Designing a minibinder against a bacterial HPr domain-containing protein

A protein surface that mixes oily side chains with charged and polar ones poses a chemical problem: a binder has to cover the oily parts while making up for the water it strips from the polar ones. The site on this bacterial HPr domain-containing protein is such a surface, with isoleucine, methionine and alanine lying among hydroxyl groups and charges on helices and their adjoining loops.

Target sequence: MIRQQIIIQNKLGLHTRAAAKLVDVAKRYESNIELIYRDRIVNAKSIMGVITLGAQKDSVVDVAIDGSDENVAFEALQKLVNEKFGED

Starting binder, 91 residues long: SNFLGDFDLDDMSPEMARLEDETFEKMLRKMMEALAEGDAKKARRQGKEVVREFRERAGSDGPEVRFVARFLEVAIDEFMEEHFGPEAANQ

Backbone model:
Amino acid sequence: MIRQQIIIQNKLGLHTRAAAKLVDVAKRYESNIELIYRDRIVNAKSIMGVITLGAQKDSVVDVAIDGSDENVAFEALQKLVNEKFGED
Amino acid sequence: SNFLGDFDLDDMSPEMARLEDETFEKMLRKMMEALAEGDAKKARRQGKEVVREFRERAGSDGPEVRFVARFLEVAIDEFMEEHFGPEAANQ
Repeated sequence: MIRQQIIIQNKLGLHTRAAAKLVDVAKRYESNIELIYRDRIVNAKSIMGVITLGAQKDSVVDVAIDGSDENVAFEALQKLVNEKFGED
Repeated sequence: SNFLGDFDLDDMSPEMARLEDETFEKMLRKMMEALAEGDAKKARRQGKEVVREFRERAGSDGPEVRFVARFLEVAIDEFMEEHFGPEAANQ
């Protein structure tokens, strides 16, 4: 089990296109992946979940990953966030 | 490819990206209104109508248009399942 933080760095935050990319990456892994922000817990493999999390630029989001591929899943999510979802 | 098909999101035009954002916000607003009324049939109908209007505004059926339409359809299904149950999402 991994519990780590990511910091949203793109100007628009987890809006539609960024959410689609995050979900796409998350769906590549067998692990259960949850995002936690301000008392909300959402499935990282859900478009509606990720968008409604409400994370904006500079938001600190907890990532909980549990599964056989949890380490590579986290690395992929961190890379996507560090690349600002290909935005900016 | 990605879970919505083989369209590369980095190829989406800025104009289409803006239209996607606008369309999603309209869809969510209308579906939330129907949810507040407890009306699952209305919620699904409103979501489908927004997708239809998006396709009309886009005026084409190229890869980026199909990607956005599929994105919206998945979001509708997820909304319906979350708020009204799995059978509503399969309509």

All the structures and outcomes described here were predicted by computation, and none was measured.

In the starting design, the binder's opening loop laid F3 against target V23, D24, K27 and I47, and L9 against target A20 and K21, while binder D10 formed a salt bridge with that lysine. On the binder's first helix, E20 touched target T16, D21 hydrogen-bonded to target H15 and T16, and F24 covered target T16, M48 and I51. Its third helix contributed F71, V74, E78 and F79, mostly around target S46, I47, M48 and I51. Each candidate carried one or more swaps made in the parent, meaning the best design up to that point, and only a candidate that improved on the parent replaced it.

The first candidate, E78D, was predicted to be a far weaker binder than the parent. Binder E78 had hydrogen-bonded to target S46 and to the backbone of target I47 and M48. With aspartate there, no reliable complex emerged. Aspartate keeps the charge but is one carbon shorter, so its carboxylate probably could not reach the same partners.

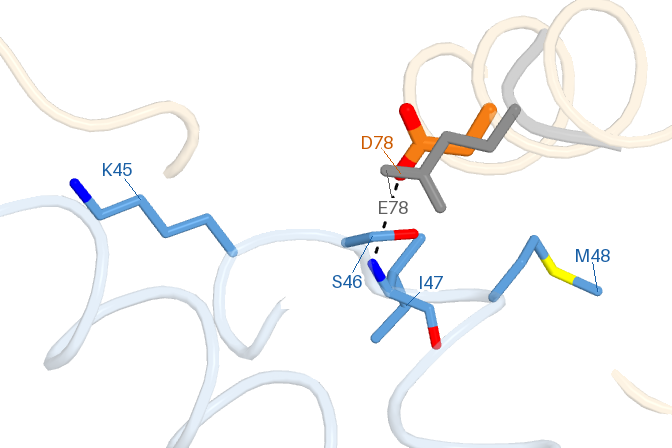
E78D beside target K45, S46, I47 and M48, with the old side chain in gray, the new one in orange and target residues in blue. The close-ups each come from a single predicted structure, whose polar contacts are dashed; only those that persist from model to model count as bonds in the text.

With F3R+V74M+E78A, predicted binding worsened sharply. Binder F3 and V74 had both leaned on target I47, next to the hydrogen bonds from binder E78, and the candidate could not be placed on the target with confidence. Trading an aromatic ring for a charge, lengthening a compact side chain and deleting a carboxylate could each have contributed.

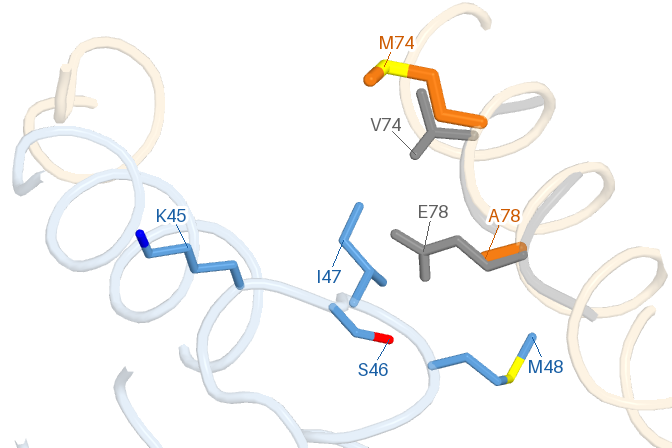
E78A and V74M near target K45, S46, I47 and M48, with the candidate laid onto the parent's pose.

The binder bearing D21T was expected to stick less well than the parent. Binder D21 had hydrogen-bonded to target H15 and T16, whereas threonine found no lasting partner. Binder M27 and F67 picked up target M48 and T16 respectively, but binder F3 and L9 lost some of their contacts. A neutral, branched side chain was apparently a poor substitute for the carboxylate.

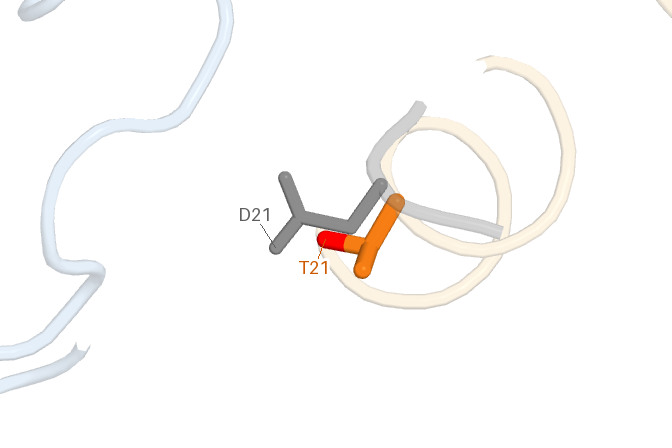
D21T, with the parent laid onto the new pose and no target residue close enough to draw.

The E78W swap seemed to hurt badly in the prediction. It left no trustworthy arrangement of the two proteins. Backbone NH groups, such as those of target I47 and M48, need a hydrogen-bond acceptor, and the tryptophan side chain offers none, so its bulk probably could not make up for the lost glutamate.

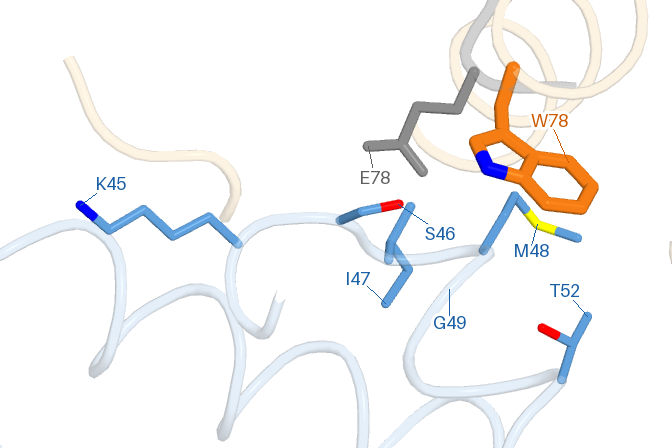
E78W among target K45, S46, I47, M48, G49 and T52.

Against the parent, still the starting design, L9P was modelled as much the weaker binder. The binder's leucine had rested on target A20 and K21, and the candidate had no well-defined binding position. Proline shortens the side chain and restricts the backbone, which may have mattered in this parent, but there were no dependable new contacts to show the cause.

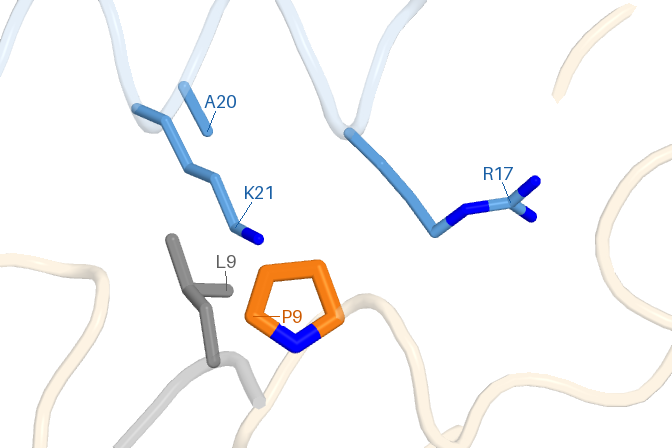
L9P next to target R17, A20 and K21.

Computed binding fell steeply with D21L+F24L+F71Y. All three original binder residues had converged on target T16, and both rings had also met target I51. The candidate yielded no convincing complex. Leucine cannot make the side-chain hydrogen bonds of aspartate, which may be part of the reason, but the effects of the three swaps could not be separated.

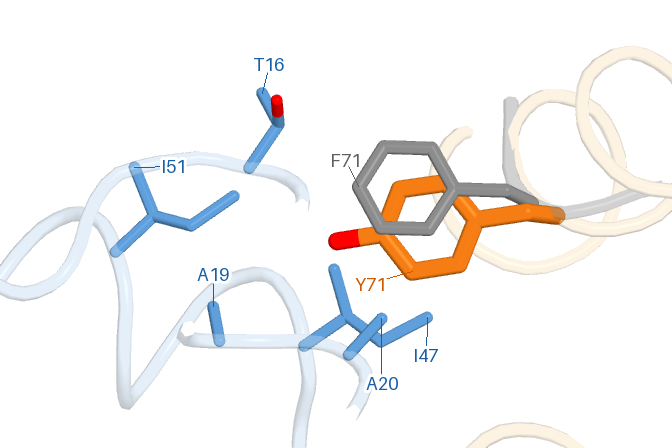
F71Y near target T16, A19, A20, I47 and I51, with the candidate laid onto the parent's pose.

The candidate carrying A17D+E20W+R29A was predicted to hold the target far better than the parent did. On the binder's first helix, A17 had only grazed target R17, and the new aspartate formed a salt bridge with it. Binder E20 had touched just target T16, while tryptophan spread across target T16, R17 and A20. Binder position 29 had no consistent contact before or after. In the opening loop, binder L4 took over from N2 against target D24, and binder F3 reached target A20.

Arginine offers both a charged tip and a hydrocarbon stem, so an acid and a broad ring plausibly complemented it together, although no single swap could be given the credit. All three were carried forward in the new parent.

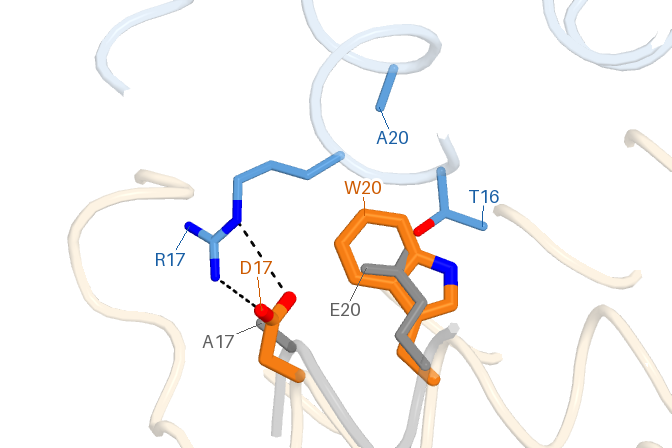
E20W and A17D with target T16, R17 and A20.

The K48L swap was predicted to help. Binder position 48 lies on the second helix, and neither lysine nor leucine made sustained contact with the target. Elsewhere, binder N2 replaced L4 against target D24, binder F71 gained contact with target I51, and binder F3 left target A20. Leucine may have steadied the binder's own fold, but the contacts did not explain the gain directly. This candidate became the parent.

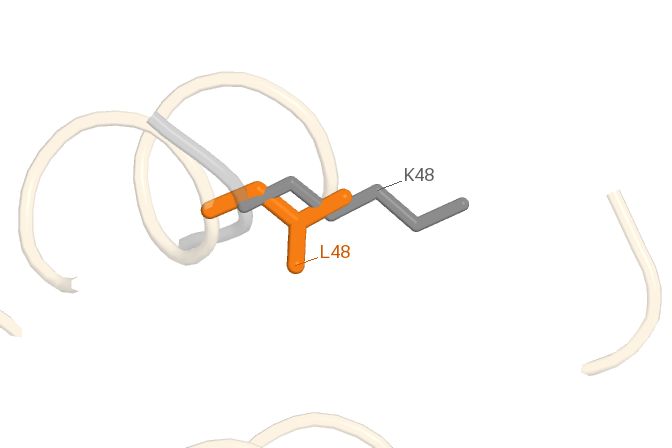
K48L, with no target residue near enough to be shown.

Made in this parent, L9P gave what was expected to be an about equally good binder. Binder L9 now lay against target R17 and K21, and proline kept both contacts, although binder D17 lost its close fit against target R17. The same swap had been very costly in the starting design, so the intervening swaps may have made the interface more forgiving. A result in one background need not transfer to another. With nothing gained, leucine stayed.

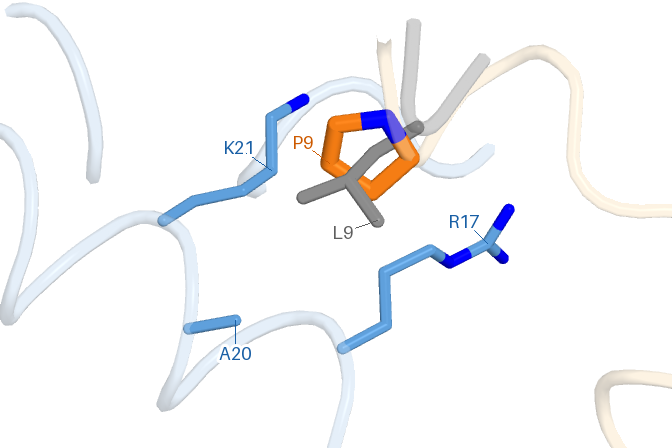
L9P alongside target R17, A20 and K21.

Modelled binding roughly held with F71W. On the binder's third helix, tryptophan covered target T16, A20, I47 and I51, just as phenylalanine had, and binder M12 gained a contact with target R17. This largely hydrophobic patch seemed to have room for a bigger ring without rewarding it, and the parent was kept.

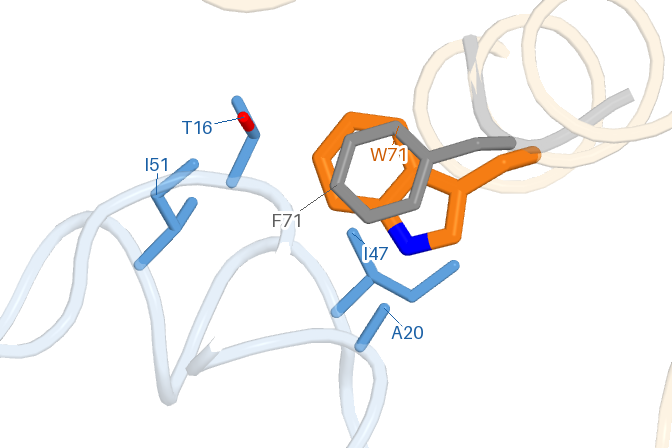
F71W facing target T16, A20, I47 and I51.

The binder bearing D17S+D21S+F24Y was computed to stick far less well than the parent. Serine at binder position 17 lost the salt bridge to target R17. Serine at 21 still hydrogen-bonded to target T16, but not to its backbone or to target H15. Tyrosine at 24 kept target T16 and I51 while losing target M48, as did binder A75. A new salt bridge from binder D10 to target R17 apparently could not offset these combined losses.

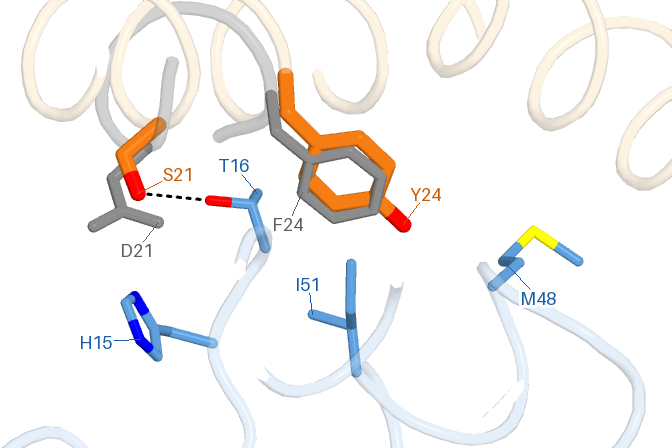
F24Y and D21S with target H15, T16, M48 and I51.

The N2L+D17T+A75R swaps appeared to do great harm to predicted binding. In the parent, binder N2 had hydrogen-bonded to the backbone of target A20, D17 had paired with target R17, and A75 had nestled against target M48. The candidate's placement was too uncertain to read. Lost polar pairing and added bulk were both plausible causes.

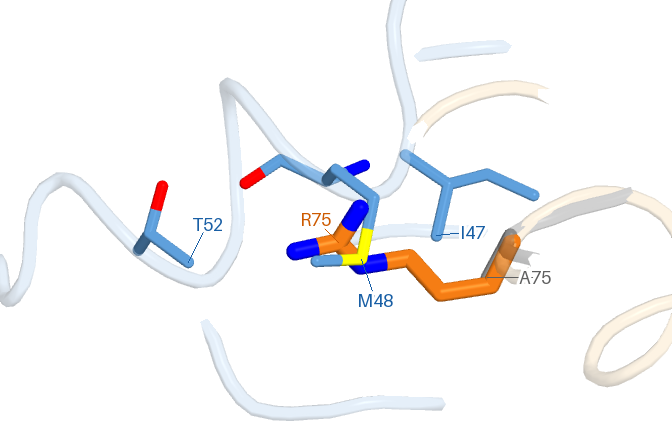
A75R near target I47, M48 and T52, with the candidate laid onto the parent's pose.

Compared with the parent, D10Q was predicted to be the weaker binder. The aspartate in the binder's loop had formed a salt bridge with target K21, whereas glutamine only brushed target R17. Nearby contacts shifted, with binder L9 gaining a backbone hydrogen bond to target R17 and binder F3 losing target K27. Glutamine is polar but neutral, so the missing charge was the likeliest reason.

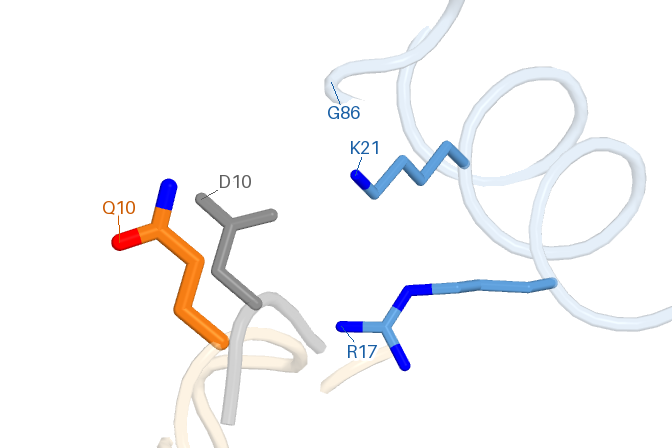
D10Q with target R17, K21 and G86.

With L9P+R52A+F67Y, computed binding stayed about level. The binder's proline again preserved the contacts with target R17 and K21, and position 52, on its second helix, engaged the target with neither side chain. Binder F67 had only skimmed target A20, and tyrosine settled against it more fully. That closer contact brought no evident net benefit in this combination, and none of the swaps was kept.

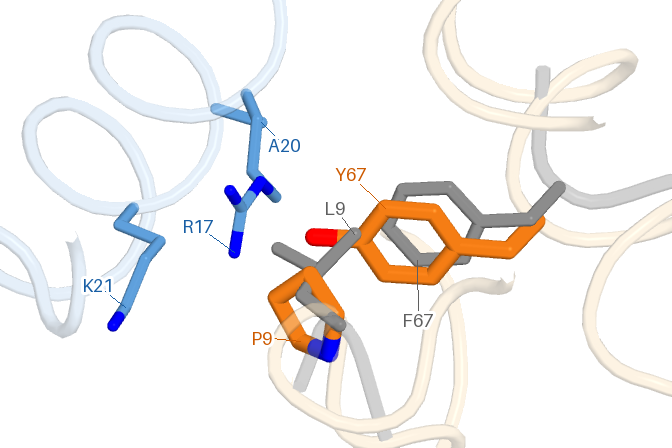
L9P and F67Y near target R17, A20 and K21.

The candidate with A75R alone was expected to grip the target far more weakly than the parent. The binder's alanine had touched target M48, and arginine touched both target I47 and M48. However, binder F3 lost target I47, and binder F71 lost target A20 and I51. A long, charged side chain in this tight hydrophobic spot probably pushed the rings out of place. This swap could have sufficed to spoil N2L+D17T+A75R, though that did not make its companions harmless.

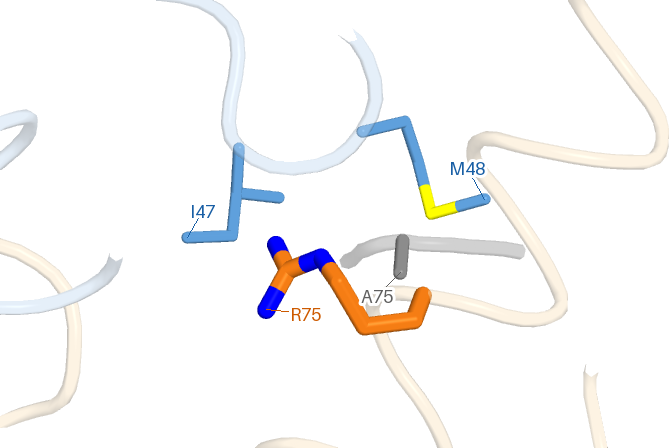
A75R beside target I47 and M48.

The F3N+W20M+F24M swaps seemed to hurt severely in the model. Asparagine at binder position 3 kept the backbone hydrogen bond to target D24 but none of the ring's packing. Methionine at binder 20 held target T16 while losing target R17 and A20, and methionine at binder 24 lost target M48. Binder S1, M12 and L28 found new contacts, but these apparently could not replace the broad surfaces of three aromatic side chains, whose separate contributions remained unknown.

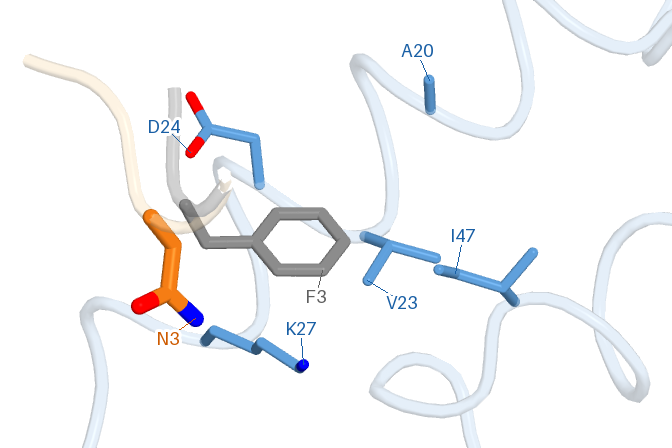
F3N among target A20, V23, D24, K27 and I47.

Set against the parent, E78G was modelled as a far weaker binder. Glycine made none of the hydrogen bonds to target S46 or the backbone of target I47 and M48, and binder V74 and A75 came away from those last two residues as well. Glycine may also have loosened the helix. Together with the aspartate and tryptophan results, this suggested that the position needed both a carboxylate and the reach to deliver it.

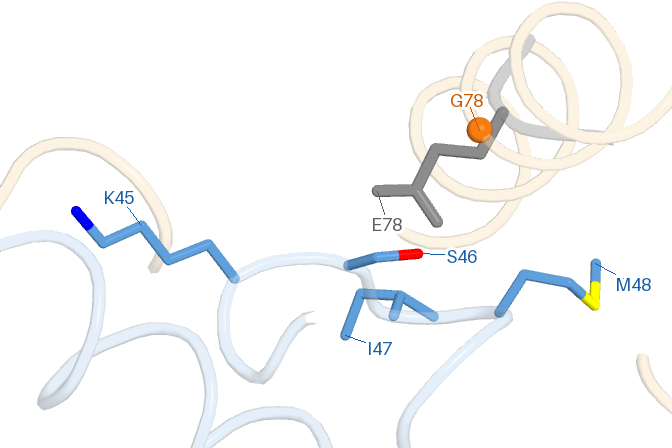
E78G with target K45, S46, I47 and M48.

Predicted binding worsened with F3I. The binder's isoleucine still met the hydrophobic target residues V23 and I47, but lost target D24 and K27, including the backbone hydrogen bond to the aspartate. Oiliness alone seemed insufficient here, perhaps because a flat ring spans more of the target helix than a short, branched side chain can.

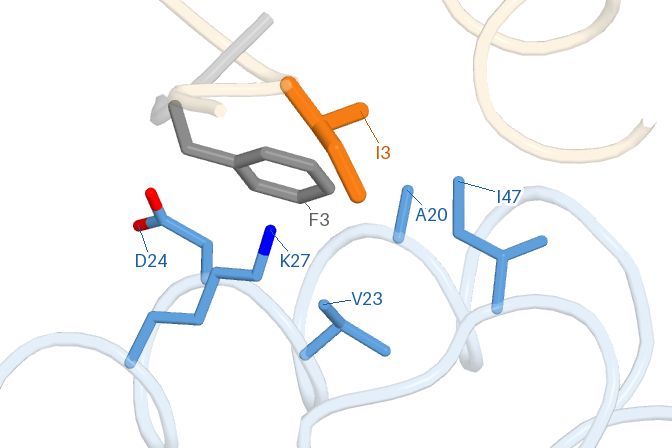
F3I beside target A20, V23, D24, K27 and I47.

The best design overall was the starting binder with A17D+E20W+R29A+K48L. It was predicted to bind far better than the start, and its interface was modelled with confidence.

Final sequence: SNFLGDFDLDDMSPEMDRLWDETFEKMLAKMMEALAEGDAKKARRQGLEVVREFRERAGSDGPEVRFVARFLEVAIDEFMEEHFGPEAANQ

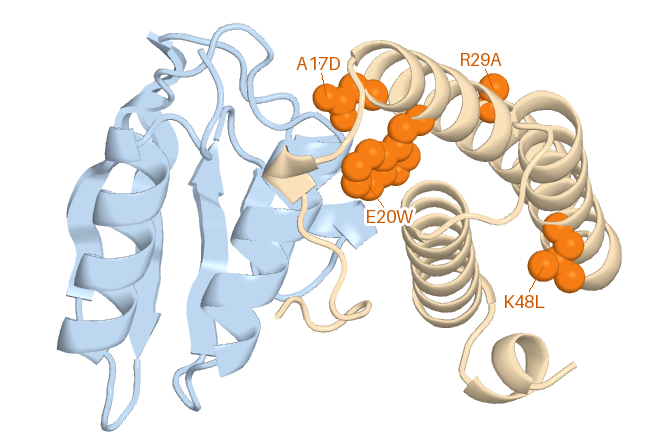
The whole final complex, with the target in pale blue, the binder in pale orange and the side chains that differ from the start as orange spheres.

For this target, the predictions favor acidic side chains placed precisely around an aromatic core. Binder position 78 calls for glutamate, which reaches target S46 and the backbone of target I47 and M48. Aspartate is preferred to threonine at binder 21, facing target H15 and T16, and to glutamine at binder 10, facing target K21. Aspartate at binder 17 and tryptophan at binder 20 appear to suit target R17, though they were introduced only together and alongside R29A. Away from the interface, leucine is favored over lysine at binder 48 for reasons that remain unclear.

The hydrophobic contact is best supplied by phenylalanine at binder 3, over target V23 and I47, and by phenylalanine or tryptophan at binder 71, over target A20, I47 and I51. Phenylalanine also looks worth keeping at binder 24, against target M48 and I51, although it was only ever changed in combination. Small alanine fits at binder 75, while proline at binder 9 is tolerated only in some backgrounds. The predictions argue against shortening or removing the binder's glutamate at 78, neutralizing the acids that pair with the target, trading the interface rings for smaller side chains, and forcing a bulky positive charge against target I47 and M48.